# Designing an antibody against ribosomal protein L7Ae

Target, 50S ribosomal protein L7Ae from Spiroplasma: MGLDLDKILGSLGIISSTGKLIYGSKLFDQIKSQKVKIIFTTSDMGKSQLKKINDKANFYNVKIINNLFDSEKLSKAIGKTNIKSVGVSDENFVKLLLNKIE

Starting antibody Fv: VH: EVQLVESGGGLIQPGGSLRLSCAASGLTISKSLMSWVRQAPGKGLEWVSVLRPNGSTNYAGSVKGRFTISRDNSKNTLYLQMNSLRAEDTAVYYCARTGEDGDSIVWGQGTTVTVSS VL: DIQMTQSPSSLSASVGDRVTITCRASQSISFYLNWYQQKPGKAPKLLIYAADTLQSGVPSRFSGSGSGTDFTLTISSLQPEDFATYYCQQNYNGSLWTFGPGTKVDIK

A model of the two together, with the target as the first chain:
């Protein structure tokens, strides 16, 4: 069964509206404090930053999903600009997202 | 200076058990991604197991159910408990540390395990 | 599991030769490919990470290329200290890291 990107992006938008979407400078801090349960990166993320976040995800054993969508689509869905990676820590939202990815 | 020193290798009969140790200095094992990698005589490298700072582990299929990776934070020491040993487990066993940046890898010198009747 | 293969399994070369070693992954691993050098009785030494980036202190005669499933290690002018076995290793997130079977580079 294929991925429904619109539903994933819609869910990220809802999570963003609740204030529970993690991005920007807080993302790496919360990965290190082991609060982040899933990470999404964009297809246009630069190699250096992509390596950095994937290394951290492996180090802290955080699920990471790369290349589902570009920054333009992600940023629009969450009401921001120039966002290339996001994380989710809320267990219920993580379950919601995982159901859409399977 | 960062060092990893493996010990506990030796000669053991098939079906036996052995515990390897990896003592660390200059780094904190509980805050590191720690691995065991082995190399059979004349063969290539095989990743055996990993232990992450959060306690999560993974094992190669060939050792799953028989080997257990663990650590003792008070002694800053990594362990590999090897049970039900087989001839194909004969190898030099290295411990390795990977930092948060996947390119900062430190290797020990290795300890030799020989499984032979 | 991601299987890694290498070609050739061994080669003989002279000092000054250009040496090329290839590595293939059973599925895409993007740029998550490392190259190690190992001499007899020694632990592996990291040469290249992220497919094409030289580790600090590694001579510029070493280079890496590729992405996805196909990768290449090149030694532009082989030196006496380069006779060793070379391993590729994938570190793609979400799987146990695996090594290629190695390529032995011997004196011709």
């Amino acid at each position: 069964m294929g991925l429904d990107l619109d539903k994933i992006l819609g869910s990220l938008g809802i999570i963003s509206s609740t204030g529970k979407l993690i991005y920007g400078s807080k993302l790496f801090d919360q990965i290190k404090s082991q609060k982040v349960k899933i990470i999404f990166t964009t297809s246009d993320m630069g190699k250096s930053q992509l390596k950095k976040i994937n290394d951290k995800a492996n180090f802290y054993n955080v699920k990471i999903i790369n290349n589902l969508f570009d920054s333009e689509k992600l940023s629009k869905a969450i009401g921001k600009t120039n966002i290339k990676s996001v994380g989710v820590s809320d267990e219920n939202f993580v379950k919601l997202l995982l159901n859409k990815i399977e | 200076e960062v060092q990893l020193v493996e010990s506990g290798g030796g000669l053991i009969q098939p079906g036996g058990s052995l515990r390897l140790s990896c003592a660390a200095s200059g780094l904190t094992i509980s805050k590191s991604l720690m691995s065991w990698v082995r190399q059979a005589p004349g063969k290539g490298l095989e990743w055996v197991s990993v232990l992450r700072p959060n306690g999560s582990t993974n094992y190669a299929g060939s050792v799953k159910g028989r080997f257990t990776i663990s650590r003792d934070n008070s002694k800053n020491t990594l362990y590999l408990q090897m049970n039900s040993l087989r001839a194909e487990d004969t190898a030099v066993y290295y411990c390795a540390r990977t930092g948060e940046d996947g390119d900062s890898i430190v290797w020990g010198q290795g300890t030799t395990v020989t499984v032979s009747s | 599991d991601i299987q890694m293969t290498q070609s050739p399994s061994s080669l003989s070369a002279s000092v000054g030769d250009r040496v090329t070693i290839t590595c293939r992954a059973s599925q895409s691993i993007s740029f998550y490919l490392n190259w190690y050098q190992q001499k007899p009785g020694k632990a592996p030494k990291l040469l290249i990470y992220a497919a094409d980036t030289l580790q600090s202190g590694v001579p510029s005669r070493f280079s890496g290329s590729g992405s996805g499933t196909d990768f290449t290690l090149t030694i532009s002018s082989l030196q006496p200290e380069d006779f060793a076995t070379y391993y590729c290793q994938q570190n793609y997130n979400g799987s146990l890291w695996t090594f290629g079977p190695g390529t032995k580079v011997d004196i011709k």

The site centres on a helical stretch carrying Lys47, Leu50, Lys51, Asn54, Asp55, Lys56, Asn58, Phe59 and Tyr60, bordered by Lys32, Gln34, Asn61, Ile64, Asn66 and Asn67. All structures and binding outcomes here are computed, not measured.

Antibody residues are marked HC (heavy chain) or LC (light chain), and unmarked residues belong to the target. Numbering is sequential along each chain. Each variant is built from and compared with the parent, the best design so far.

## Variant 1

What does LC Gly94Ile, in CDR-L3, do?

Prediction: Computed binding stays about level. The glycine has no steady contact, while isoleucine rests against Asn58 and Asn61. A greasy side chain may gain little from these polar neighbours. The parent stays.

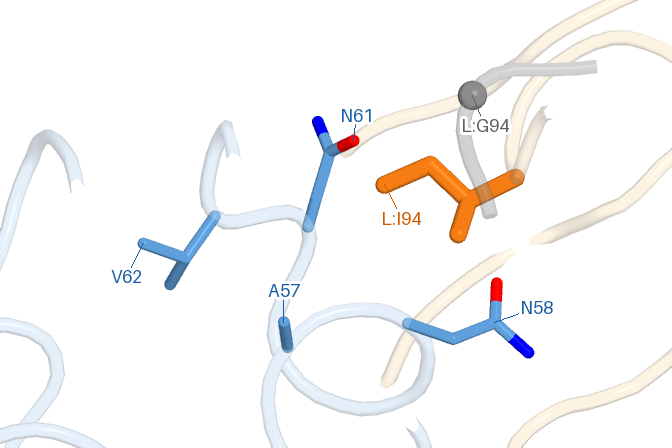
LC Gly94Ile near Asn58 and Asn61, with the old side chain gray, the new one orange and target residues blue. Each close-up shows one of several predicted models, with close polar atoms joined by dashes; a bond that most other predictions lack is treated as absent in the text.

## Variant 2

How does LC Asn93Asp, in CDR-L3, fare?

Prediction: It ties with the parent and is set aside. Neither side chain touches the target steadily. Hydrogen bonds appear elsewhere, from HC Arg52 to Asn61 and from LC Tyr92 to the Asn66 backbone, without shifting the outcome.

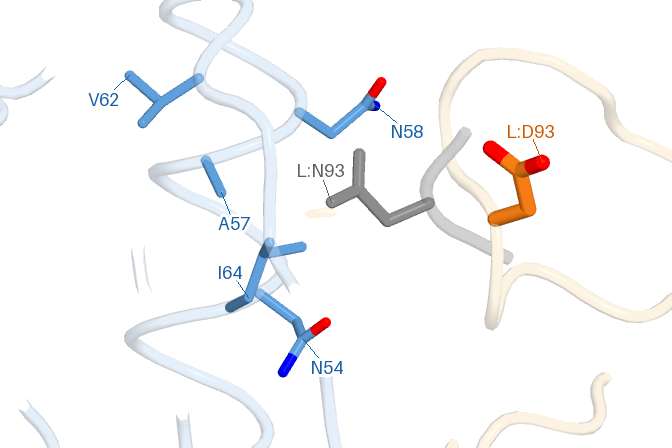
LC Asn93Asp near Asn54, Asn58 and Ile64.

## Variant 3

What happens with LC Ser30Ile/Gly94Ile, in CDR-L1 and CDR-L3?

Prediction: Computed binding goes up, and this becomes the parent. Neither original residue has a steady contact. Now LC Ile30 lies against Leu50 and Asn66, and LC Ile94 against Asn58 and Asn61, while HC Leu33 leaves Asn58. Since LC Gly94Ile alone is neutral, hydrophobic contact with Leu50 plausibly helps, though the mutations may act together.

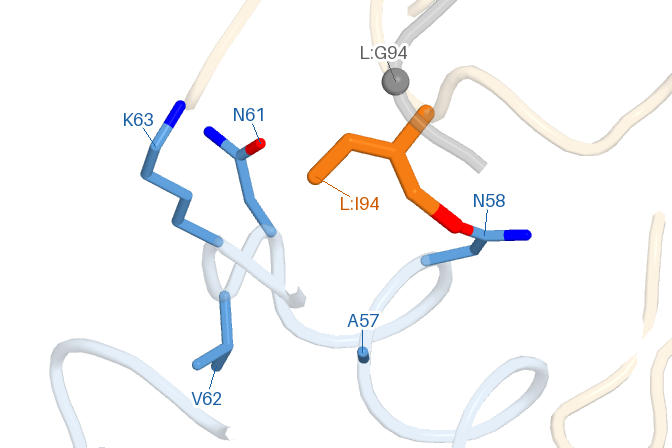
LC Gly94Ile near Asn58, Asn61 and Val62.

## Variant 4

Where does HC Arg52Leu/LC Phe31Tyr, in CDR-H2 and CDR-L1, leave the design?

Prediction: It comes out far behind in the prediction, with no reliable bound arrangement, and is dropped. In the parent, HC Arg52 touches Asn61 and hydrogen-bonds to the Asn58 backbone, which a leucine side chain cannot do. LC Phe31 sits against Lys47, Leu50 and Lys51, where tyrosine would add a hydroxyl. Either mutation could be responsible.

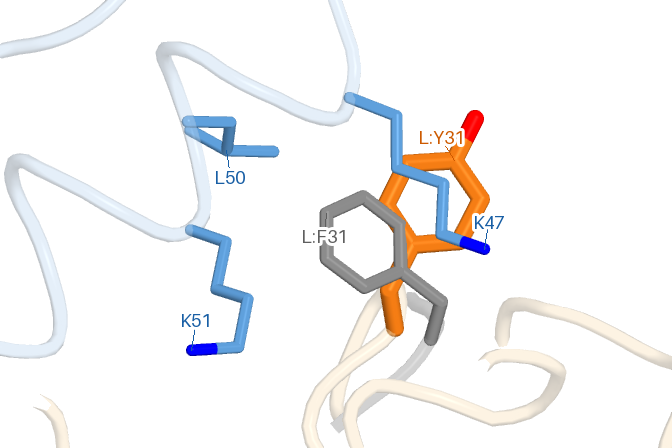
LC Phe31Tyr near Lys47, Leu50 and Lys51.

## Variant 5

What follows from LC Tyr32Asp, in CDR-L1?

Prediction: The variant comes out ahead in the prediction and becomes the parent. Tyrosine leans on Lys51 and Asn54. Aspartate keeps the Lys51 contact and adds a salt bridge to it, as does HC Asp103, while LC Tyr92 gains contacts with Asn54 and Asn58. Pairing with the lysine seems to outweigh the like charge of nearby Asp55 and the loss of the HC Asp101 bridge to Lys56.

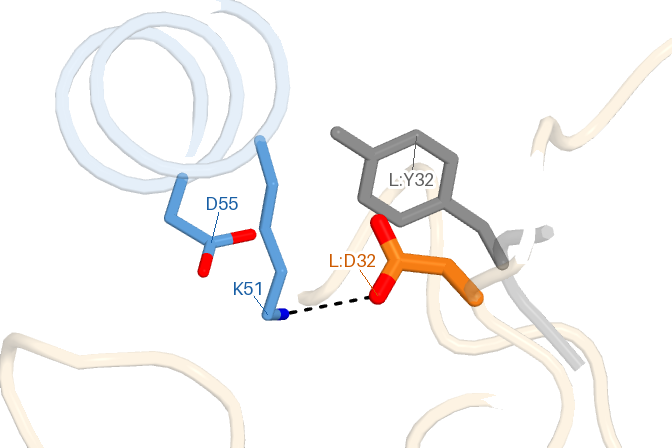
LC Tyr32Asp near Lys51 and Asp55, with the old binder laid onto the new pose.

## Variant 6

What is the effect of HC Asp101Pro, in CDR-H3?

Prediction: Computed binding goes down sharply, and no dependable pose emerges. The aspartate only grazes Asp55 and Lys56 in this parent, so its contacts hardly explain the drop. Proline restricts the backbone and removes its amide hydrogen, which may distort the loop. The parent stays.

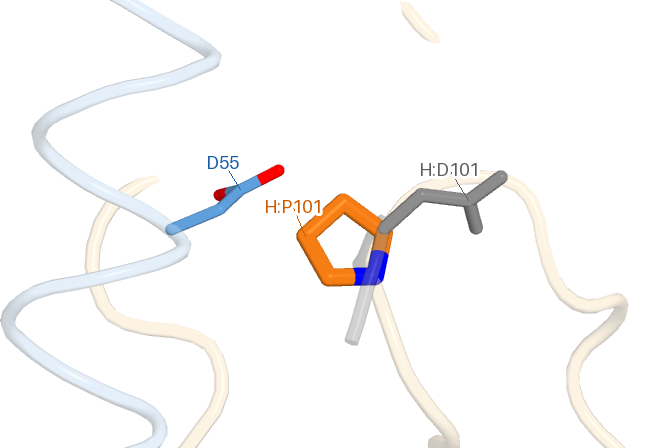
HC Asp101Pro near Asp55.

## Variant 7

How does HC Pro53Phe/LC Tyr92Leu, in CDR-H2 and CDR-L3, compare?

Prediction: It comes out behind in the prediction and is not kept. HC Phe53 extends the proline's Phe59 contact to Gln34 and Tyr60, but HC Arg52 and HC Asn54 lose their hydrogen bonds to the target backbone. LC Leu92 keeps a backbone bond to Asn58 but gives up the tyrosine's links to Asn54 and Asn66. Lost polar contacts may outweigh the added packing, though neither mutation is isolated.

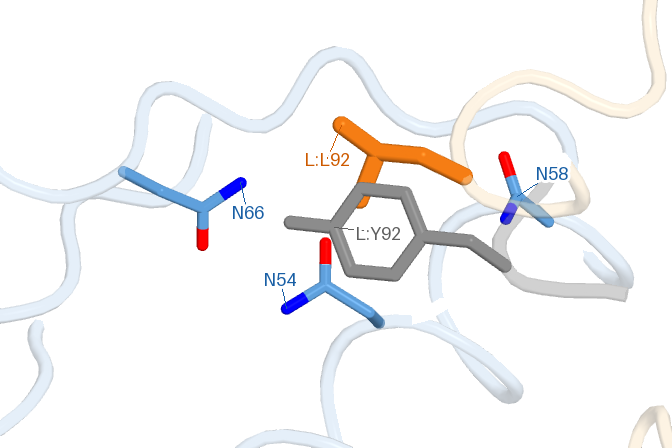
LC Tyr92Leu near Asn54, Asn58 and Asn66.

## Variant 8

What does LC Phe31Ile, in CDR-L1, bring?

Prediction: Computed binding goes down steeply, so the parent stays. Phenylalanine spans Lys47 and Lys51, whereas isoleucine reaches only Lys51. Across the site, HC Asn54 loses its bond to the Tyr60 backbone. A flat ring probably covers the lysines' hydrocarbon stems better than a branched chain does.

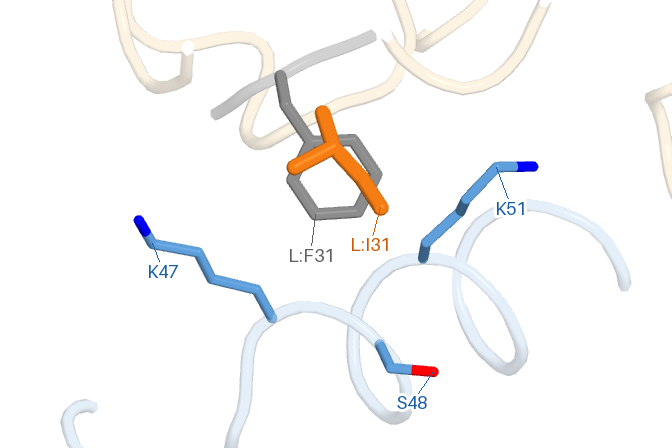
LC Phe31Ile near Lys47, Ser48 and Lys51.

## Variant 9

What comes of HC Leu33Ile, in CDR-H1?

Prediction: This variant lands far behind in the prediction, lacks a trustworthy pose and is discarded. The leucine nestles against Phe59. Isoleucine is equally large and greasy but branches closer to the backbone, so exact shape may matter here.

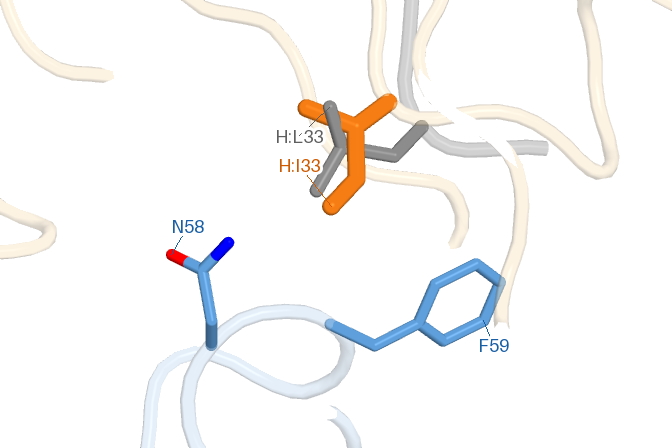
HC Leu33Ile near Asn58 and Phe59.

## Variant 10

How does the design respond to LC Asp32Phe, in CDR-L1?

Prediction: Computed binding goes up, making this the parent. Phenylalanine gives up the salt bridge to Lys51 but lies across Leu50, Lys51 and Asn54, and removes a negative charge beside Asp55. HC Glu100 gains a bridge to Lys56, although HC Asp101 and HC Asp103 now sit near Asp55. Broad nonpolar contact seems worth more here than the ion pair. The original tyrosine's hydroxyl may have seated its ring less well.

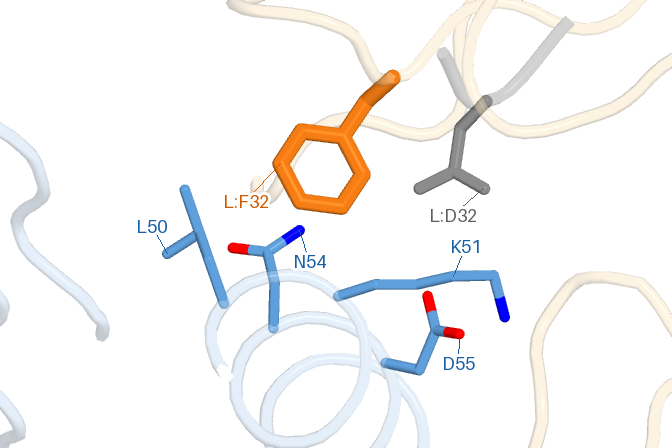
LC Asp32Phe near Leu50, Lys51, Asn54 and Asp55.

## Variant 11

What do we get from HC Asp101Glu/LC Phe32Trp, in CDR-H3 and CDR-L1?

Prediction: Computed binding goes down a long way, and the pair is dropped. Tryptophan keeps the phenylalanine's contacts and adds a hydrogen bond to Asp55. HC Glu101 trades the Lys56 salt bridge for a backbone bond to Lys51, while HC Gly102 loses its bond to Asp55 and HC Asp103 its bridge to Lys51. Either larger side chain could be displacing CDR-H3.

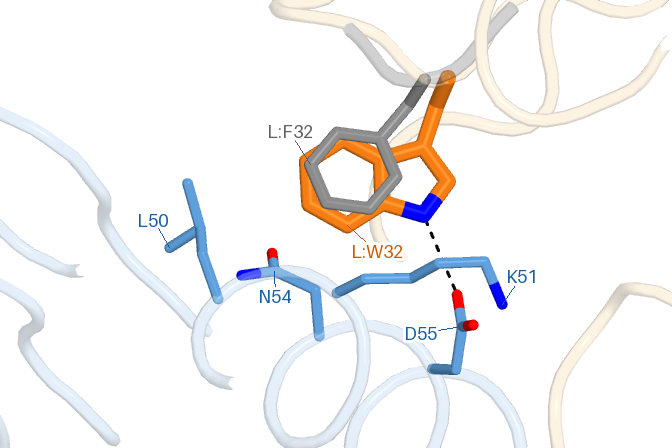
LC Phe32Trp near Leu50, Lys51, Asn54 and Asp55.

## Variant 12

Where does LC Phe32Ser, in CDR-L1, come out?

Prediction: It comes out far behind in the prediction, and the parent stays. The ring's contacts with Leu50, Lys51 and Asn54 vanish, as does the HC Glu100 bridge to Lys56. Serine offers neither phenylalanine's surface nor aspartate's charge, which probably explains why it fails to hold the helix.

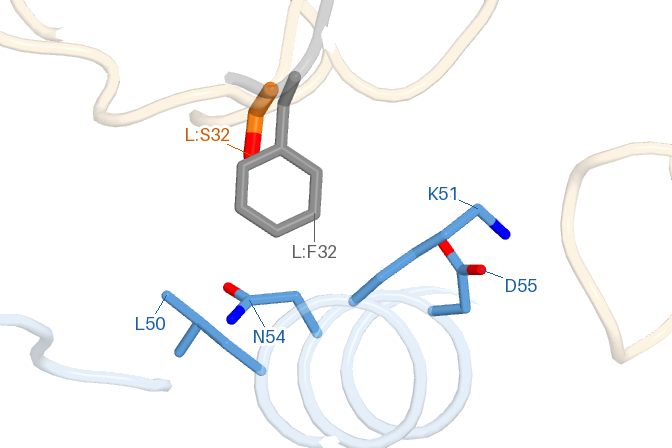
LC Phe32Ser near Leu50, Lys51, Asn54 and Asp55.

## Variant 13

What happens with LC Phe31Val, in CDR-L1?

Prediction: Computed binding goes down, so the mutation is not kept. Valine touches Lys47 but misses the ring's other partners, Leu50 and Lys51. LC Ile30 also leaves Leu50, and LC Phe32 leaves Lys51, despite a new hydrogen bond from LC Thr53 to Lys47. As with isoleucine, a smaller branched residue seems unable to replace the ring.

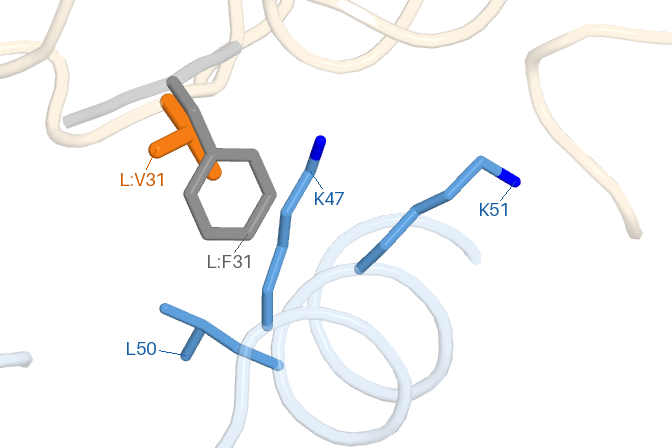
LC Phe31Val near Lys47, Leu50 and Lys51.

## Variant 14

How does HC Asp101His, in CDR-H3, fare?

Prediction: The variant falls behind in the prediction and is set aside. Histidine removes the like charge beside Asp55 and makes a backbone bond to Lys51, but forfeits the Lys56 salt bridge. HC Gly102 and HC Asp103 also lose their bonds to Asp55 and Lys51. Aspartate may help by supporting the loop's arrangement as well as by supplying charge.

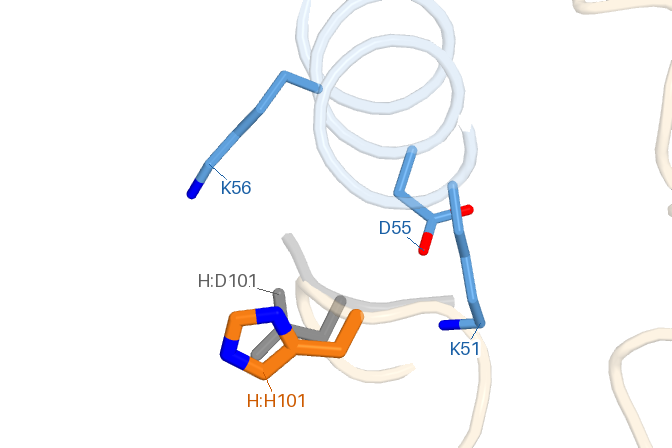
HC Asp101His near Lys51, Asp55 and Lys56.

## Variant 15

What is the effect of HC Glu100Asp/LC Tyr49Phe, in CDR-H3 and the light-chain framework?

Prediction: Computed binding is essentially unchanged, and the parent stays. The shorter acid keeps the Lys56 bridge and Phe59 contact, losing Tyr60 but adding a backbone bond to Lys56. LC Phe49 meets Lys51 just as tyrosine does. Preserving the charge and the ring appears sufficient, although opposing effects could cancel.

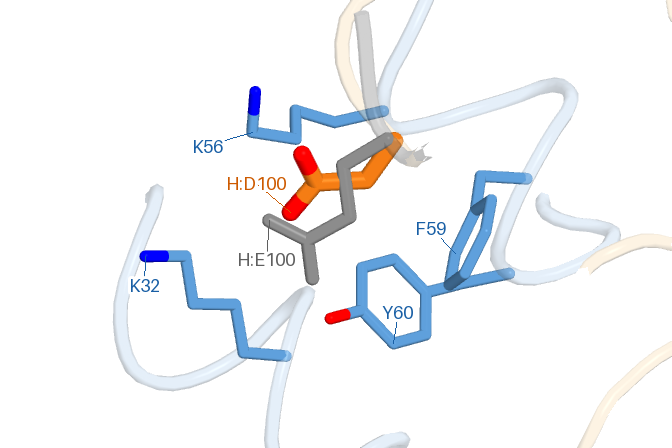
HC Glu100Asp near Lys56, Phe59 and Tyr60.

## Variant 16

What follows from HC Pro53Met/LC Phe31Val, in CDR-H2 and CDR-L1?

Prediction: It comes out behind in the prediction and is dropped. Methionine leaves the proline's partner Phe59 and only brushes Gln34 and Tyr60, while HC Asn54 loses its bond to the Tyr60 backbone. Valine scarcely reaches Lys47 and misses Leu50 and Lys51. LC Phe31Val also trails on its own, so methionine offers no rescue, and its separate effect is unclear.

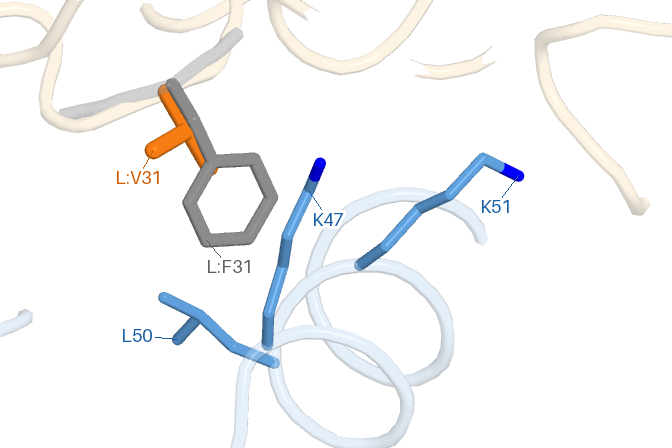
LC Phe31Val near Lys47, Leu50 and Lys51.

## The final design

Variant 10 is the best overall and comes out far ahead of the start in the prediction, with a confidently modelled interface. It carries LC Ser30Ile/Tyr32Phe/Gly94Ile, although LC Ile94 makes no steady contact in this model.

Final sequence: VH: EVQLVESGGGLIQPGGSLRLSCAASGLTISKSLMSWVRQAPGKGLEWVSVLRPNGSTNYAGSVKGRFTISRDNSKNTLYLQMNSLRAEDTAVYYCARTGEDGDSIVWGQGTTVTVSS VL: DIQMTQSPSSLSASVGDRVTITCRASQSIIFFLNWYQQKPGKAPKLLIYAADTLQSGVPSRFSGSGSGTDFTLTISSLQPEDFATYYCQQNYNISLWTFGPGTKVDIK

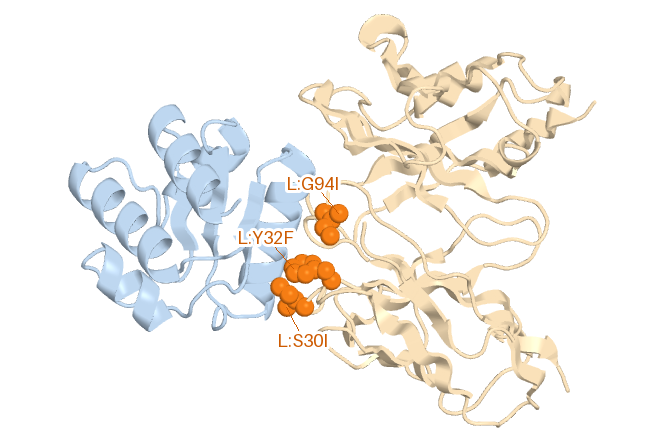
The final complex, with the target pale blue, the binder pale orange and side chains that differ from the start as orange spheres.

## What this target wants

The predictions favor a nonpolar cover over Leu50 and the stems of Lys47 and Lys51, supplied by LC Ile30, LC Phe31 and LC Phe32. Smaller branched residues at LC 31 and serine at LC 32 are best avoided. Aspartate at LC 32 is workable, but phenylalanine does better.

Around that patch, the favored model pairs acids with lysines: LC Asp52 with Lys47, HC Asp103 with Lys51, and HC Glu100 and HC Asp101 with Lys56. HC 101 prefers aspartate to proline or histidine, even with Asp55 nearby, whereas shortening HC Glu100 together with LC Tyr49Phe is tolerated.

At the other end, the predictions favor keeping HC Leu33 and HC Pro53 against Phe59, with even isoleucine poorly tolerated at HC 33. Polar HC Arg52, HC Asn54 and HC Ser56 bond to Asn58, Tyr60 and Asn61, though none is tested alone. Added bulk that comes at the expense of these hydrogen bonds or the CDR-H3 salt bridges is not expected to improve binding.